# Editing a nanobody against RuvB

The target is the bacterial Holliday junction ATP-dependent DNA helicase RuvB.

Target sequence: MDRQILCVLMDKFGGGPVGAASLAVAVGEERQTLEEVHEPYLIQIGFLKRTPQGRVATPHAFKHLGKPLTTGTDQPRLL

Starting nanobody (both chains are numbered sequentially): QVQLVESGGGSVQAGGSLRLSCAASGVISGIFRMGWFRQAPGKQREFVAAINVGDGSTYYADSVKGRFTITRDNAKNTMYLQMDSLKPEDTAVYYCNANKALSNYDFEIYWGQGTQVTVSS

The two are predicted to dock like this:
Amino acid sequence: MDRQILCVLMDKFGGGPVGAASLAVAVGEERQTLEEVHEPYLIQIGFLKRTPQGRVATPHAFKHLGKPLTTGTDQPRLL
Amino acid sequence: QVQLVESGGGSVQAGGSLRLSCAASGVISGIFRMGWFRQAPGKQREFVAAINVGDGSTYYADSVKGRFTITRDNAKNTMYLQMDSLKPEDTAVYYCNANKALSNYDFEIYWGQGTQVTVSS
Repeated sequence: MDRQILCVLMDKFGGGPVGAASLAVAVGEERQTLEEVHEPYLIQIGFLKRTPQGRVATPHAFKHLGKPLTTGTDQPRLL
Repeated sequence: QVQLVESGGGSVQAGGSLRLSCAASGVISGIFRMGWFRQAPGKQREFVAAINVGDGSTYYADSVKGRFTITRDNAKNTMYLQMDSLKPEDTAVYYCNANKALSNYDFEIYWGQGTQVTVSS
């Protein structure tokens, strides 16, 4: 489930931001279960952040899934 | 700091087309995703489309798939949303956004001021 949530966030929403309700529907999970069971783990391991505008995959999550952050010539130096 | 400037909004009849632009300026190094959201009165802001800067992959909400096309000019750091076959339900304020990486675990999200799109029947 946790990997599925991250994959949906990336594959359907390009990494967010996306509201919790919209993400829950796209994953096929109850919003409360998403927020209370799955998101805390994804946040703890640095794949997800909650923002005022919704859930966002971190640059770490992009790298974990093999998604480029830039065109390959303009990477953030703090990575 | 990143500034996002939207343009191209306006009024159009159902079935018509509009093209929105979002130009990014400032310290734009590290932007890895740009996207469009919209908000109709009394509704929550909803995802419309996004583009991954790194590989050019595009993502669309089901409600706009096949009618809207997102593109990006990497040289100009400008994103475009071509909106065809417009419906009254597409009426909303459209916001562009950009996600900028600061580190593996930290990022900034920038938003434009919004541009009104009105589709009349």

Structures and outcomes here are computed, not measured, with binding predicted from how a model rates each interface.

## R33→H

In the nanobody's CDR1, R33 hydrogen-bonds to the backbone of target F13, G14 and G16 and rests against the glycines. With histidine there, predicted binding is essentially unchanged, and the starting design remains the parent sequence.

H33 keeps the G14 contact and the bond to G16, so arginine's other bonds appear dispensable.

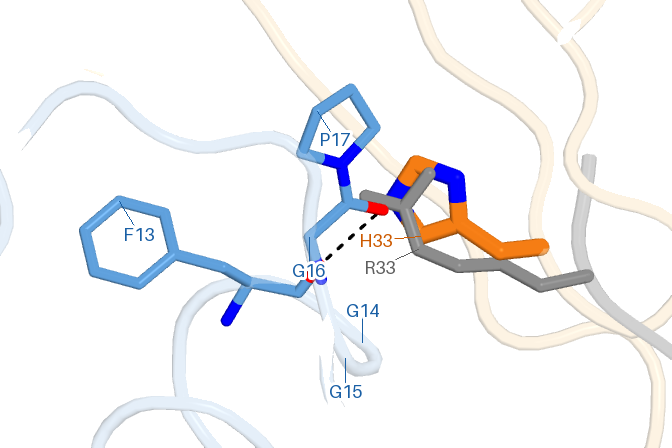
R33→H beside target F13, G14 and G16, with the old side chain gray, the new one orange and target residues blue. The close-ups each come from a single predicted structure, whose polar contacts are dashed; a bond that most other predictions lack is treated as absent in the text.

## F32→I

Next door, F32 nestles against target P59, F62 and L69. The isoleucine candidate is far less likely to bind, by the model, and is dropped.

No reliable pose emerges. Isoleucine is also hydrophobic, but this patch may need the reach and flat face of a ring.

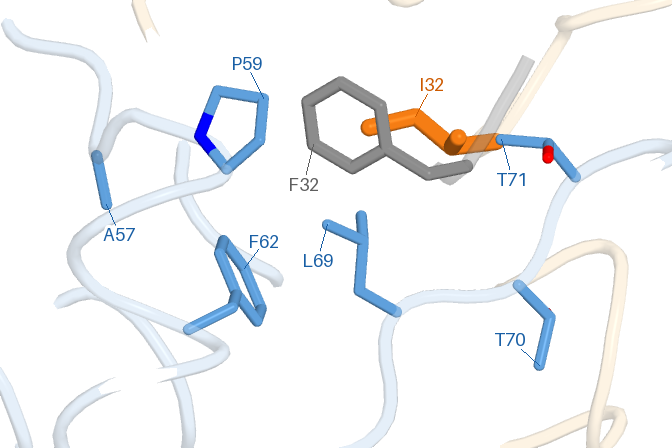
F32→I near target P59, F62 and L69.

## A50→R

A50, in CDR2, only grazes target F13. Arginine here is predicted to diminish binding, so alanine stays.

The model cannot place this candidate with confidence. A long, charged side chain may simply have no room.

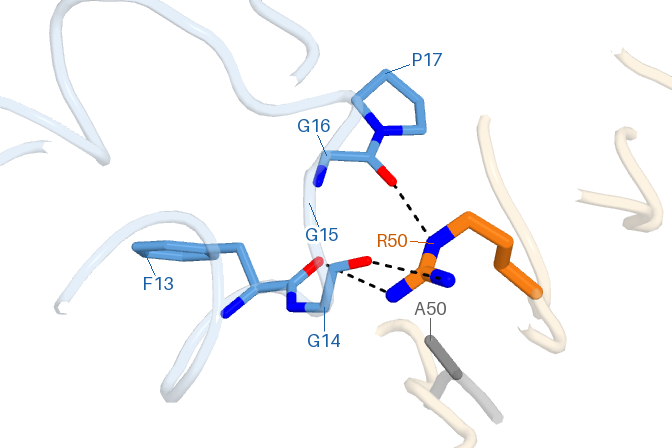
A50→R near target F13 to P17.

## N104→Y

CDR3's N104 forms a backbone-to-backbone hydrogen bond with target H60 and lies against H60 and L79. The tyrosine version is predicted to bind more weakly and is set aside.

Its pose is uncertain, leaving no dependable contacts to explain the loss.

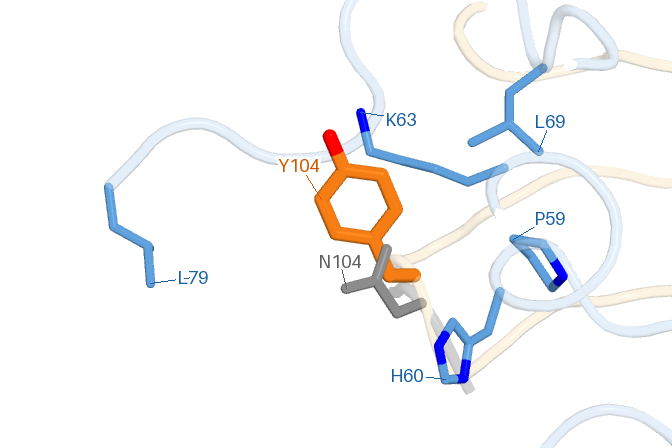
N104→Y near target H60, K63 and L79.

## R33→N

This edit puts asparagine in place of the CDR1 arginine that bonds to the backbone of target F13, G14 and G16. Predicted binding gets a large boost, and the candidate becomes the parent sequence.

N33 bonds to the G14 backbone and touches target F62. The nanobody's Y59 leaves target F13, meets M10 and hydrogen-bonds to K67, while nanobody K65 ends up near the like-charged target K12. A compact amide may let the surfaces settle together in a way that neither arginine nor histidine's ring allows.

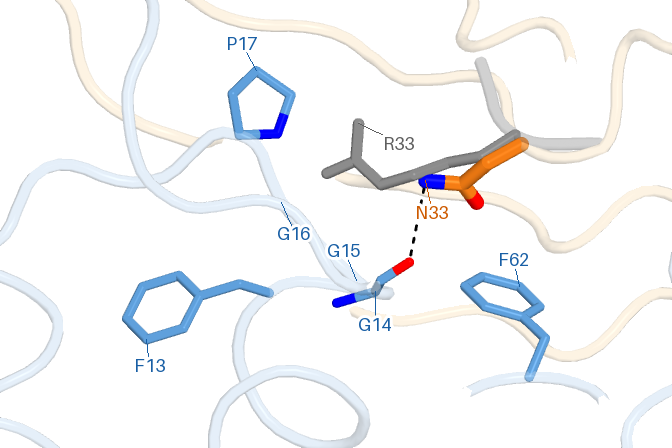
R33→N beside target G14, G16 and F62.

## N99→R

N99, in CDR3, hydrogen-bonds to the backbone of target G16. By the model, arginine makes the nanobody less likely to bind, and the edit is discarded.

R99 bonds to the backbone of G14, G15 and G16, but nanobody N33 loses its own bond to G14. Nanobody F107 and I109 also leave target T51, with I109 moving onto V56. The new bonds probably do not repay this disruption.

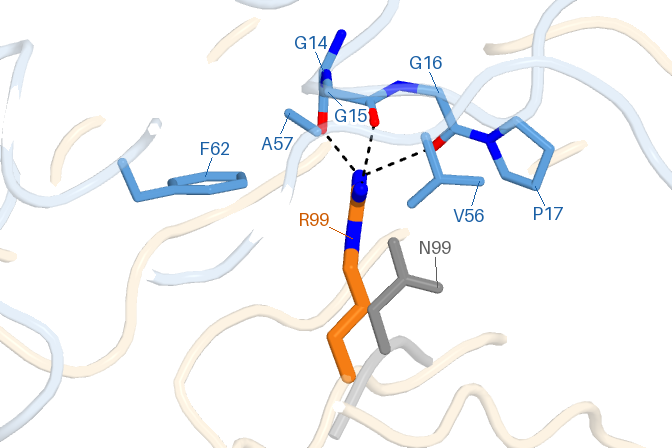
N99→R beside target G14, G15 and G16.

## I109→L

Further along CDR3, I109 sits against target T51 and Q53. The leucine candidate is predicted to bind more tightly and takes over as the parent sequence.

L109 rests on target P17 instead. Leucine branches farther from the backbone, which may give it a better fit against proline's nonpolar ring.

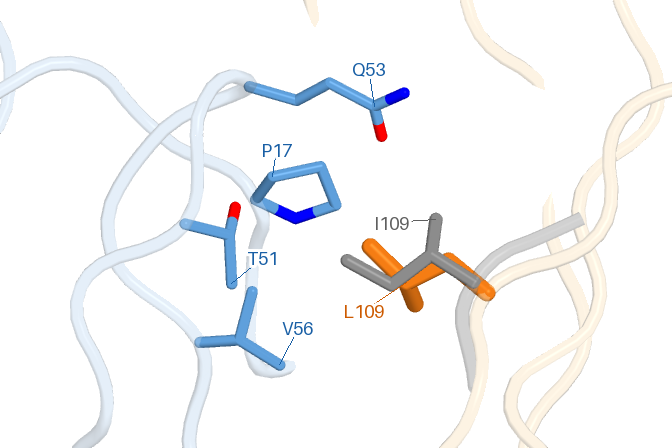
I109→L among target P17, T51, Q53 and V56.

## G54→I

G54, in CDR2, brushes the target loop from P68 to T71. Isoleucine is predicted to diminish binding sharply, so the parent sequence keeps glycine.

I54 makes firmer contact all along that stretch, so the contacts do not explain the loss. The CDR2 turn may need a backbone shape that glycine adopts easily and isoleucine resists.

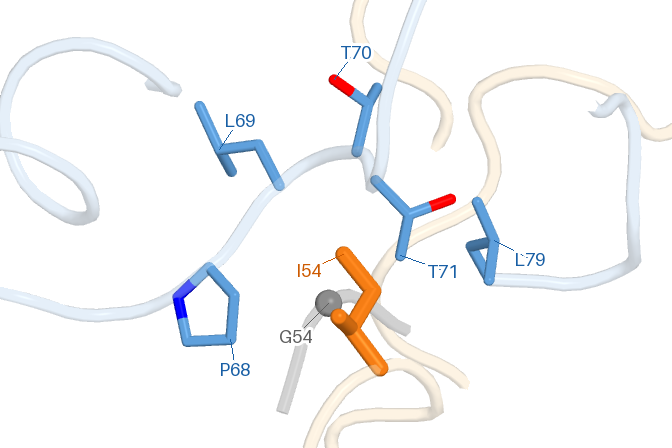
G54→I beside target P68, L69, T70 and T71.

## D55→M

The neighboring D55 leans on target P68. With methionine, the candidate is predicted to bind more weakly and goes no further.

M55 touches both K67 and P68. However, nanobody Y59 loses its bond to K67 and its contact with target D11, and nanobody F32 leaves target L69. An acid probably suits the lysine's surroundings better.

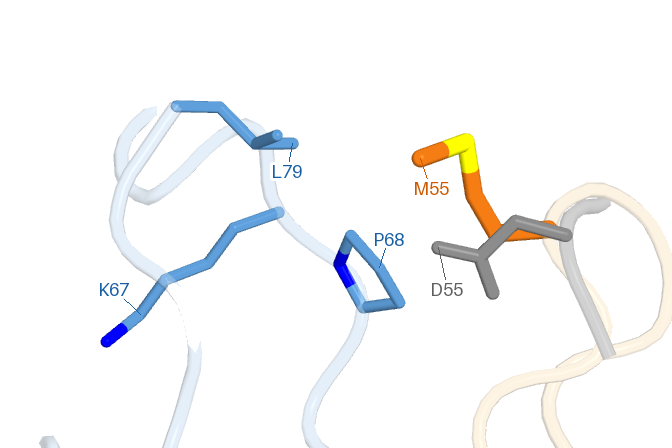
D55→M near target K67 and P68, with the old binder laid onto the new pose.

## Y105→L

Y105, in CDR3, lies against target G46 and H60, and its backbone hydrogen-bonds to K49. Leucine leaves predicted binding about level, and the parent sequence stands.

L105 preserves all of these contacts, suggesting that nonpolar bulk is enough here.

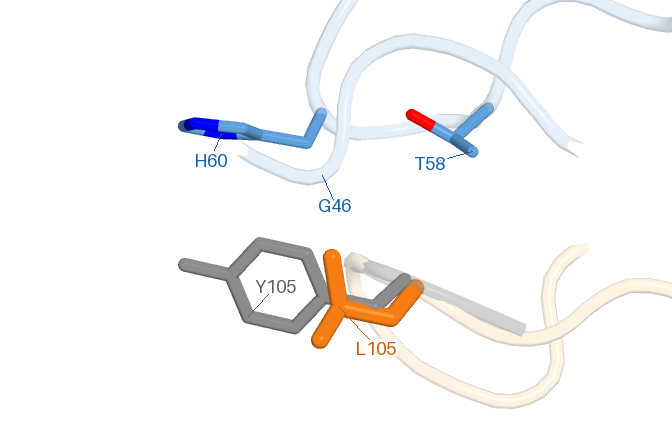
Y105→L beside target G46, T58 and H60.

## S103→K

CDR3's S103 has only a glancing contact with target P59. The lysine candidate is less likely to bind, by the model, and is not kept.

K103 finds no stable partner. Nanobody N104 also loses its backbone bond to target H60, and nanobody Y105 leaves G46. Serine may matter mainly for the loop's shape.

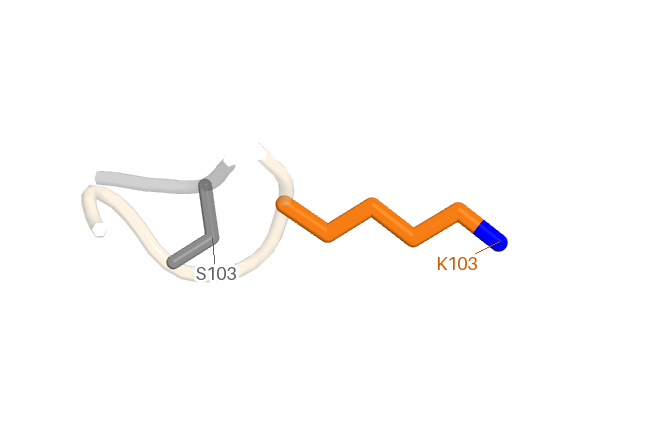
S103→K, with no target residue close enough to be drawn.

## N104→Y on the updated parent sequence

The parent sequence now carries N33 and L109, and its N104 still bonds backbone to backbone with target H60. Tyrosine makes little difference to predicted binding this time, and asparagine stays.

Y104 keeps that bond and adds contacts with target H60, K63 and L78, to no evident benefit. Since this edit fared worse earlier, its effect seems to depend on the rest of the interface.

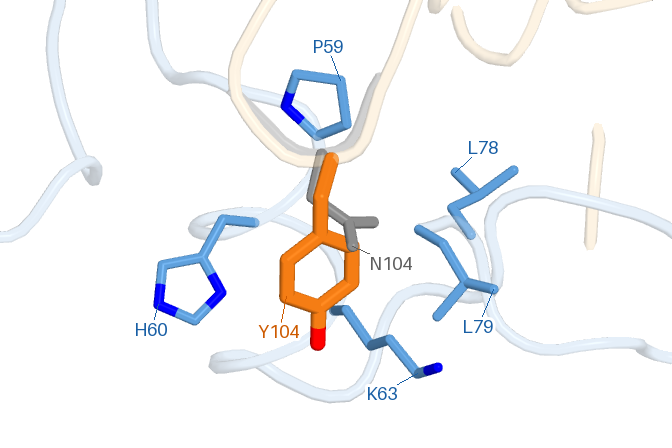
N104→Y near target H60, K63 and L78.

## F107→Y

F107, in CDR3, is cradled by target K49, T51, V56, T58 and P59. The tyrosine candidate is predicted to bind far more weakly and is rejected.

The model finds no convincing pose. Tyrosine adds only a hydroxyl, which may be hard to fit or to supply with a hydrogen-bond partner here.

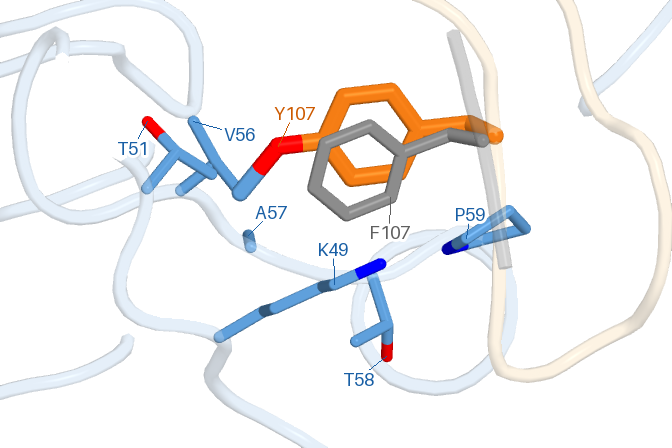
F107→Y among target K49, T51, V56, T58 and P59.

## Y59→W

The nanobody's Y59, in CDR2, covers target M10, D11 and G14 and hydrogen-bonds to K67. With tryptophan, the candidate is about as likely to bind, by the model, so tyrosine remains.

W59 covers the same patch and presses against K67 without the bond, and nanobody S57 also meets that lysine. Extra packing may offset the lost hydrogen bond.

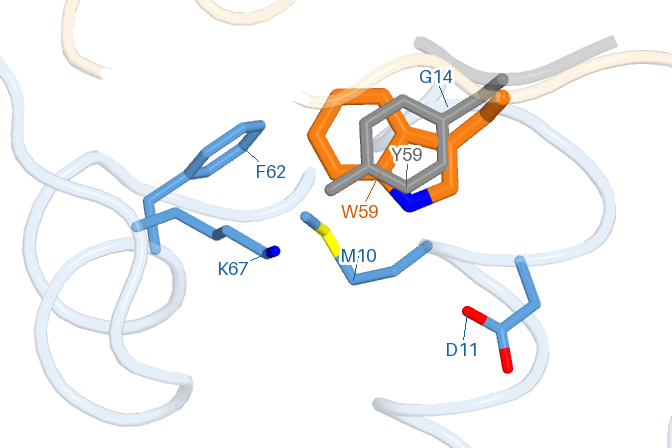
Y59→W beside target M10, D11, G14 and K67.

## N52→A

N52, in CDR2, hydrogen-bonds to the backbone of target P68. Trimming it to alanine is predicted to boost binding, and this candidate is the new parent sequence.

A52 only skims target F62, but nanobody D55 now forms a salt bridge with target K67. Giving up the hydrogen bond may free the loop to make that charge pair.

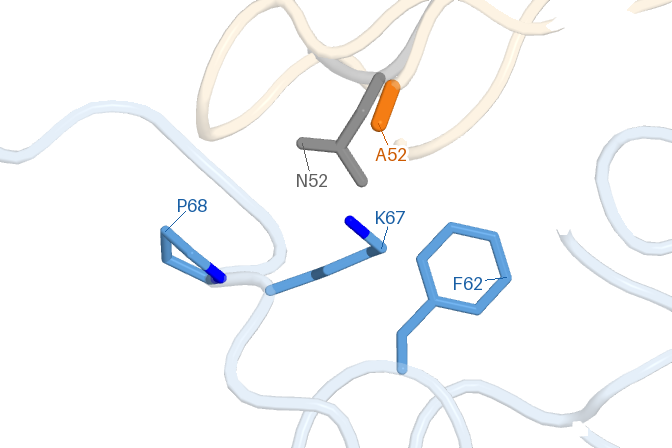
N52→A near target F62, K67 and P68.

## L109→Q

L109 is the CDR3 leucine resting on target P17. Glutamine makes the nanobody much less likely to bind, by the model, and leucine is retained.

Q109 makes only faint contact with P17, T51, Q53 and V56, and the nanobody's framework W111 loses its hydrogen bond to Q53. A polar amide is probably a poor substitute for either leucine or isoleucine on this surface.

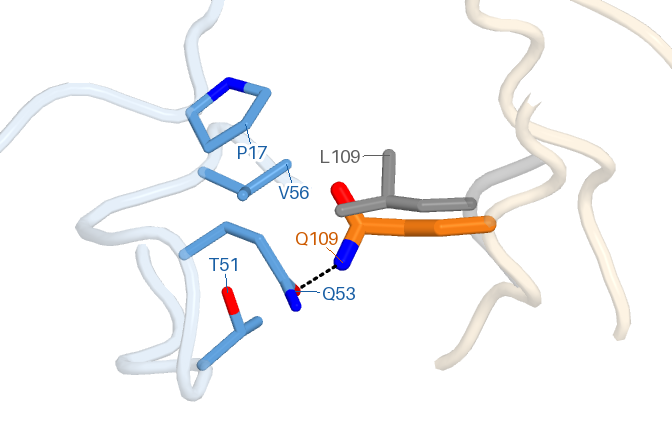
L109→Q among target P17, T51, Q53 and V56.

## A50→G

In the current parent sequence, CDR2's A50 touches target G14. Predicted binding hardly moves with glycine, and the edit is not carried forward.

G50 has no lasting contact with the target. Together with the arginine result, this suggests that staying small matters more than the contact itself.

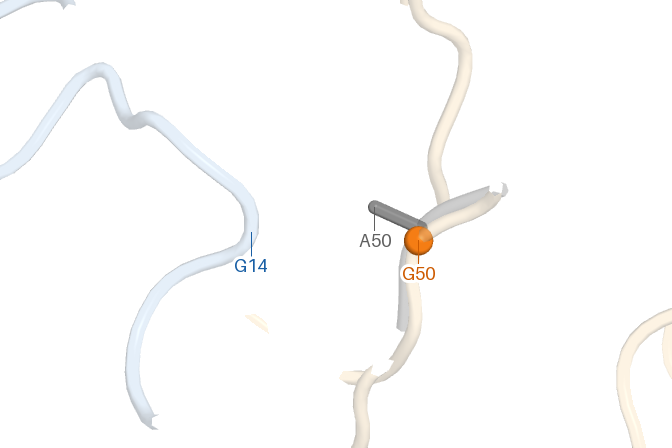
A50→G beside target G14.

## F107→H

CDR3's F107 now sits against target K49, T51, V56 and T58. Histidine is predicted to diminish binding greatly, so phenylalanine stays.

H107 holds on to K49 and V56 but loses the threonines. Like the tyrosine result, this points to a site that prefers an entirely nonpolar ring.

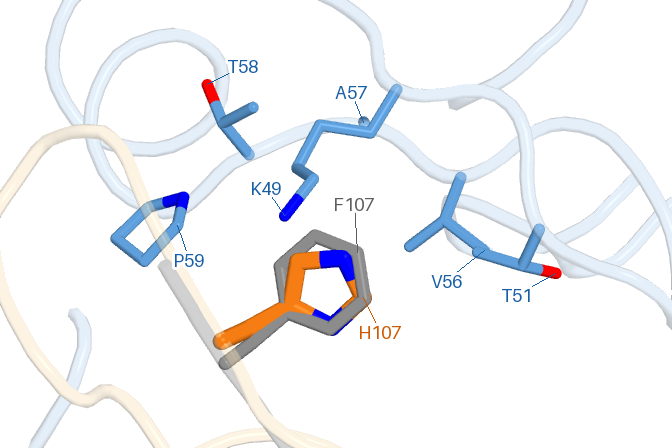
F107→H among target K49, T51, V56 and T58.

## The best design

The best design carries R33→N, I109→L and N52→A. It is predicted to bind far more tightly than the starting nanobody, and the model is confident in its interface.

Final sequence: QVQLVESGGGSVQAGGSLRLSCAASGVISGIFNMGWFRQAPGKQREFVAAIAVGDGSTYYADSVKGRFTITRDNAKNTMYLQMDSLKPEDTAVYYCNANKALSNYDFELYWGQGTQVTVSS

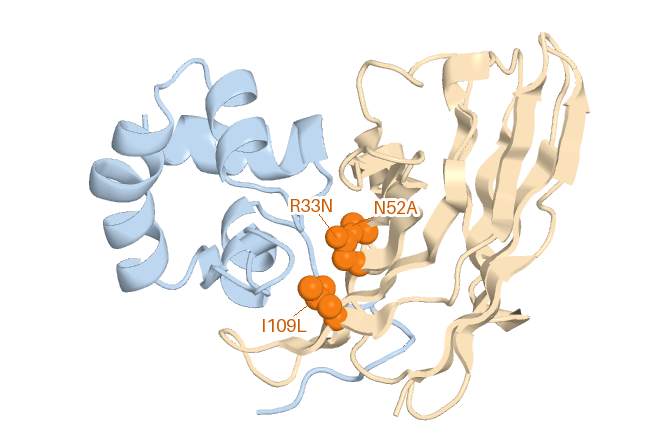
The final complex, with the target pale blue, the nanobody pale orange and side chains that differ from the start as orange spheres.

## What RuvB wants from a binder

The predictions favor nonpolar side chains of particular shapes: phenylalanine at nanobody position 32 against target P59, F62 and L69, phenylalanine at 107 against target K49, T51, V56 and T58, and leucine at 109 on target P17. The nanobody's framework adds F37 and W111 on P17 and F47 near target F13, though these are untested.

Along the target's G14 to G16 loop, the model prefers asparagine to arginine at nanobody positions 33 and 99, and a small residue at 50. Elsewhere in CDR2 it favors alanine at 52, glycine at 54 and aspartate at 55, facing target K67. The untested nanobody residues D62 and D106 likewise pair with target K12 and K49.

There is latitude at nanobody position 59 (tyrosine or tryptophan) and 105 (tyrosine or leucine), while 104, whose backbone bonds to target H60, accepts tyrosine depending on context. The predictions argue against more polar replacements at 107 or 109, isoleucine at 32 or 54, methionine at 55, and long basic side chains at 50, 99 or 103, even when such an edit adds contacts.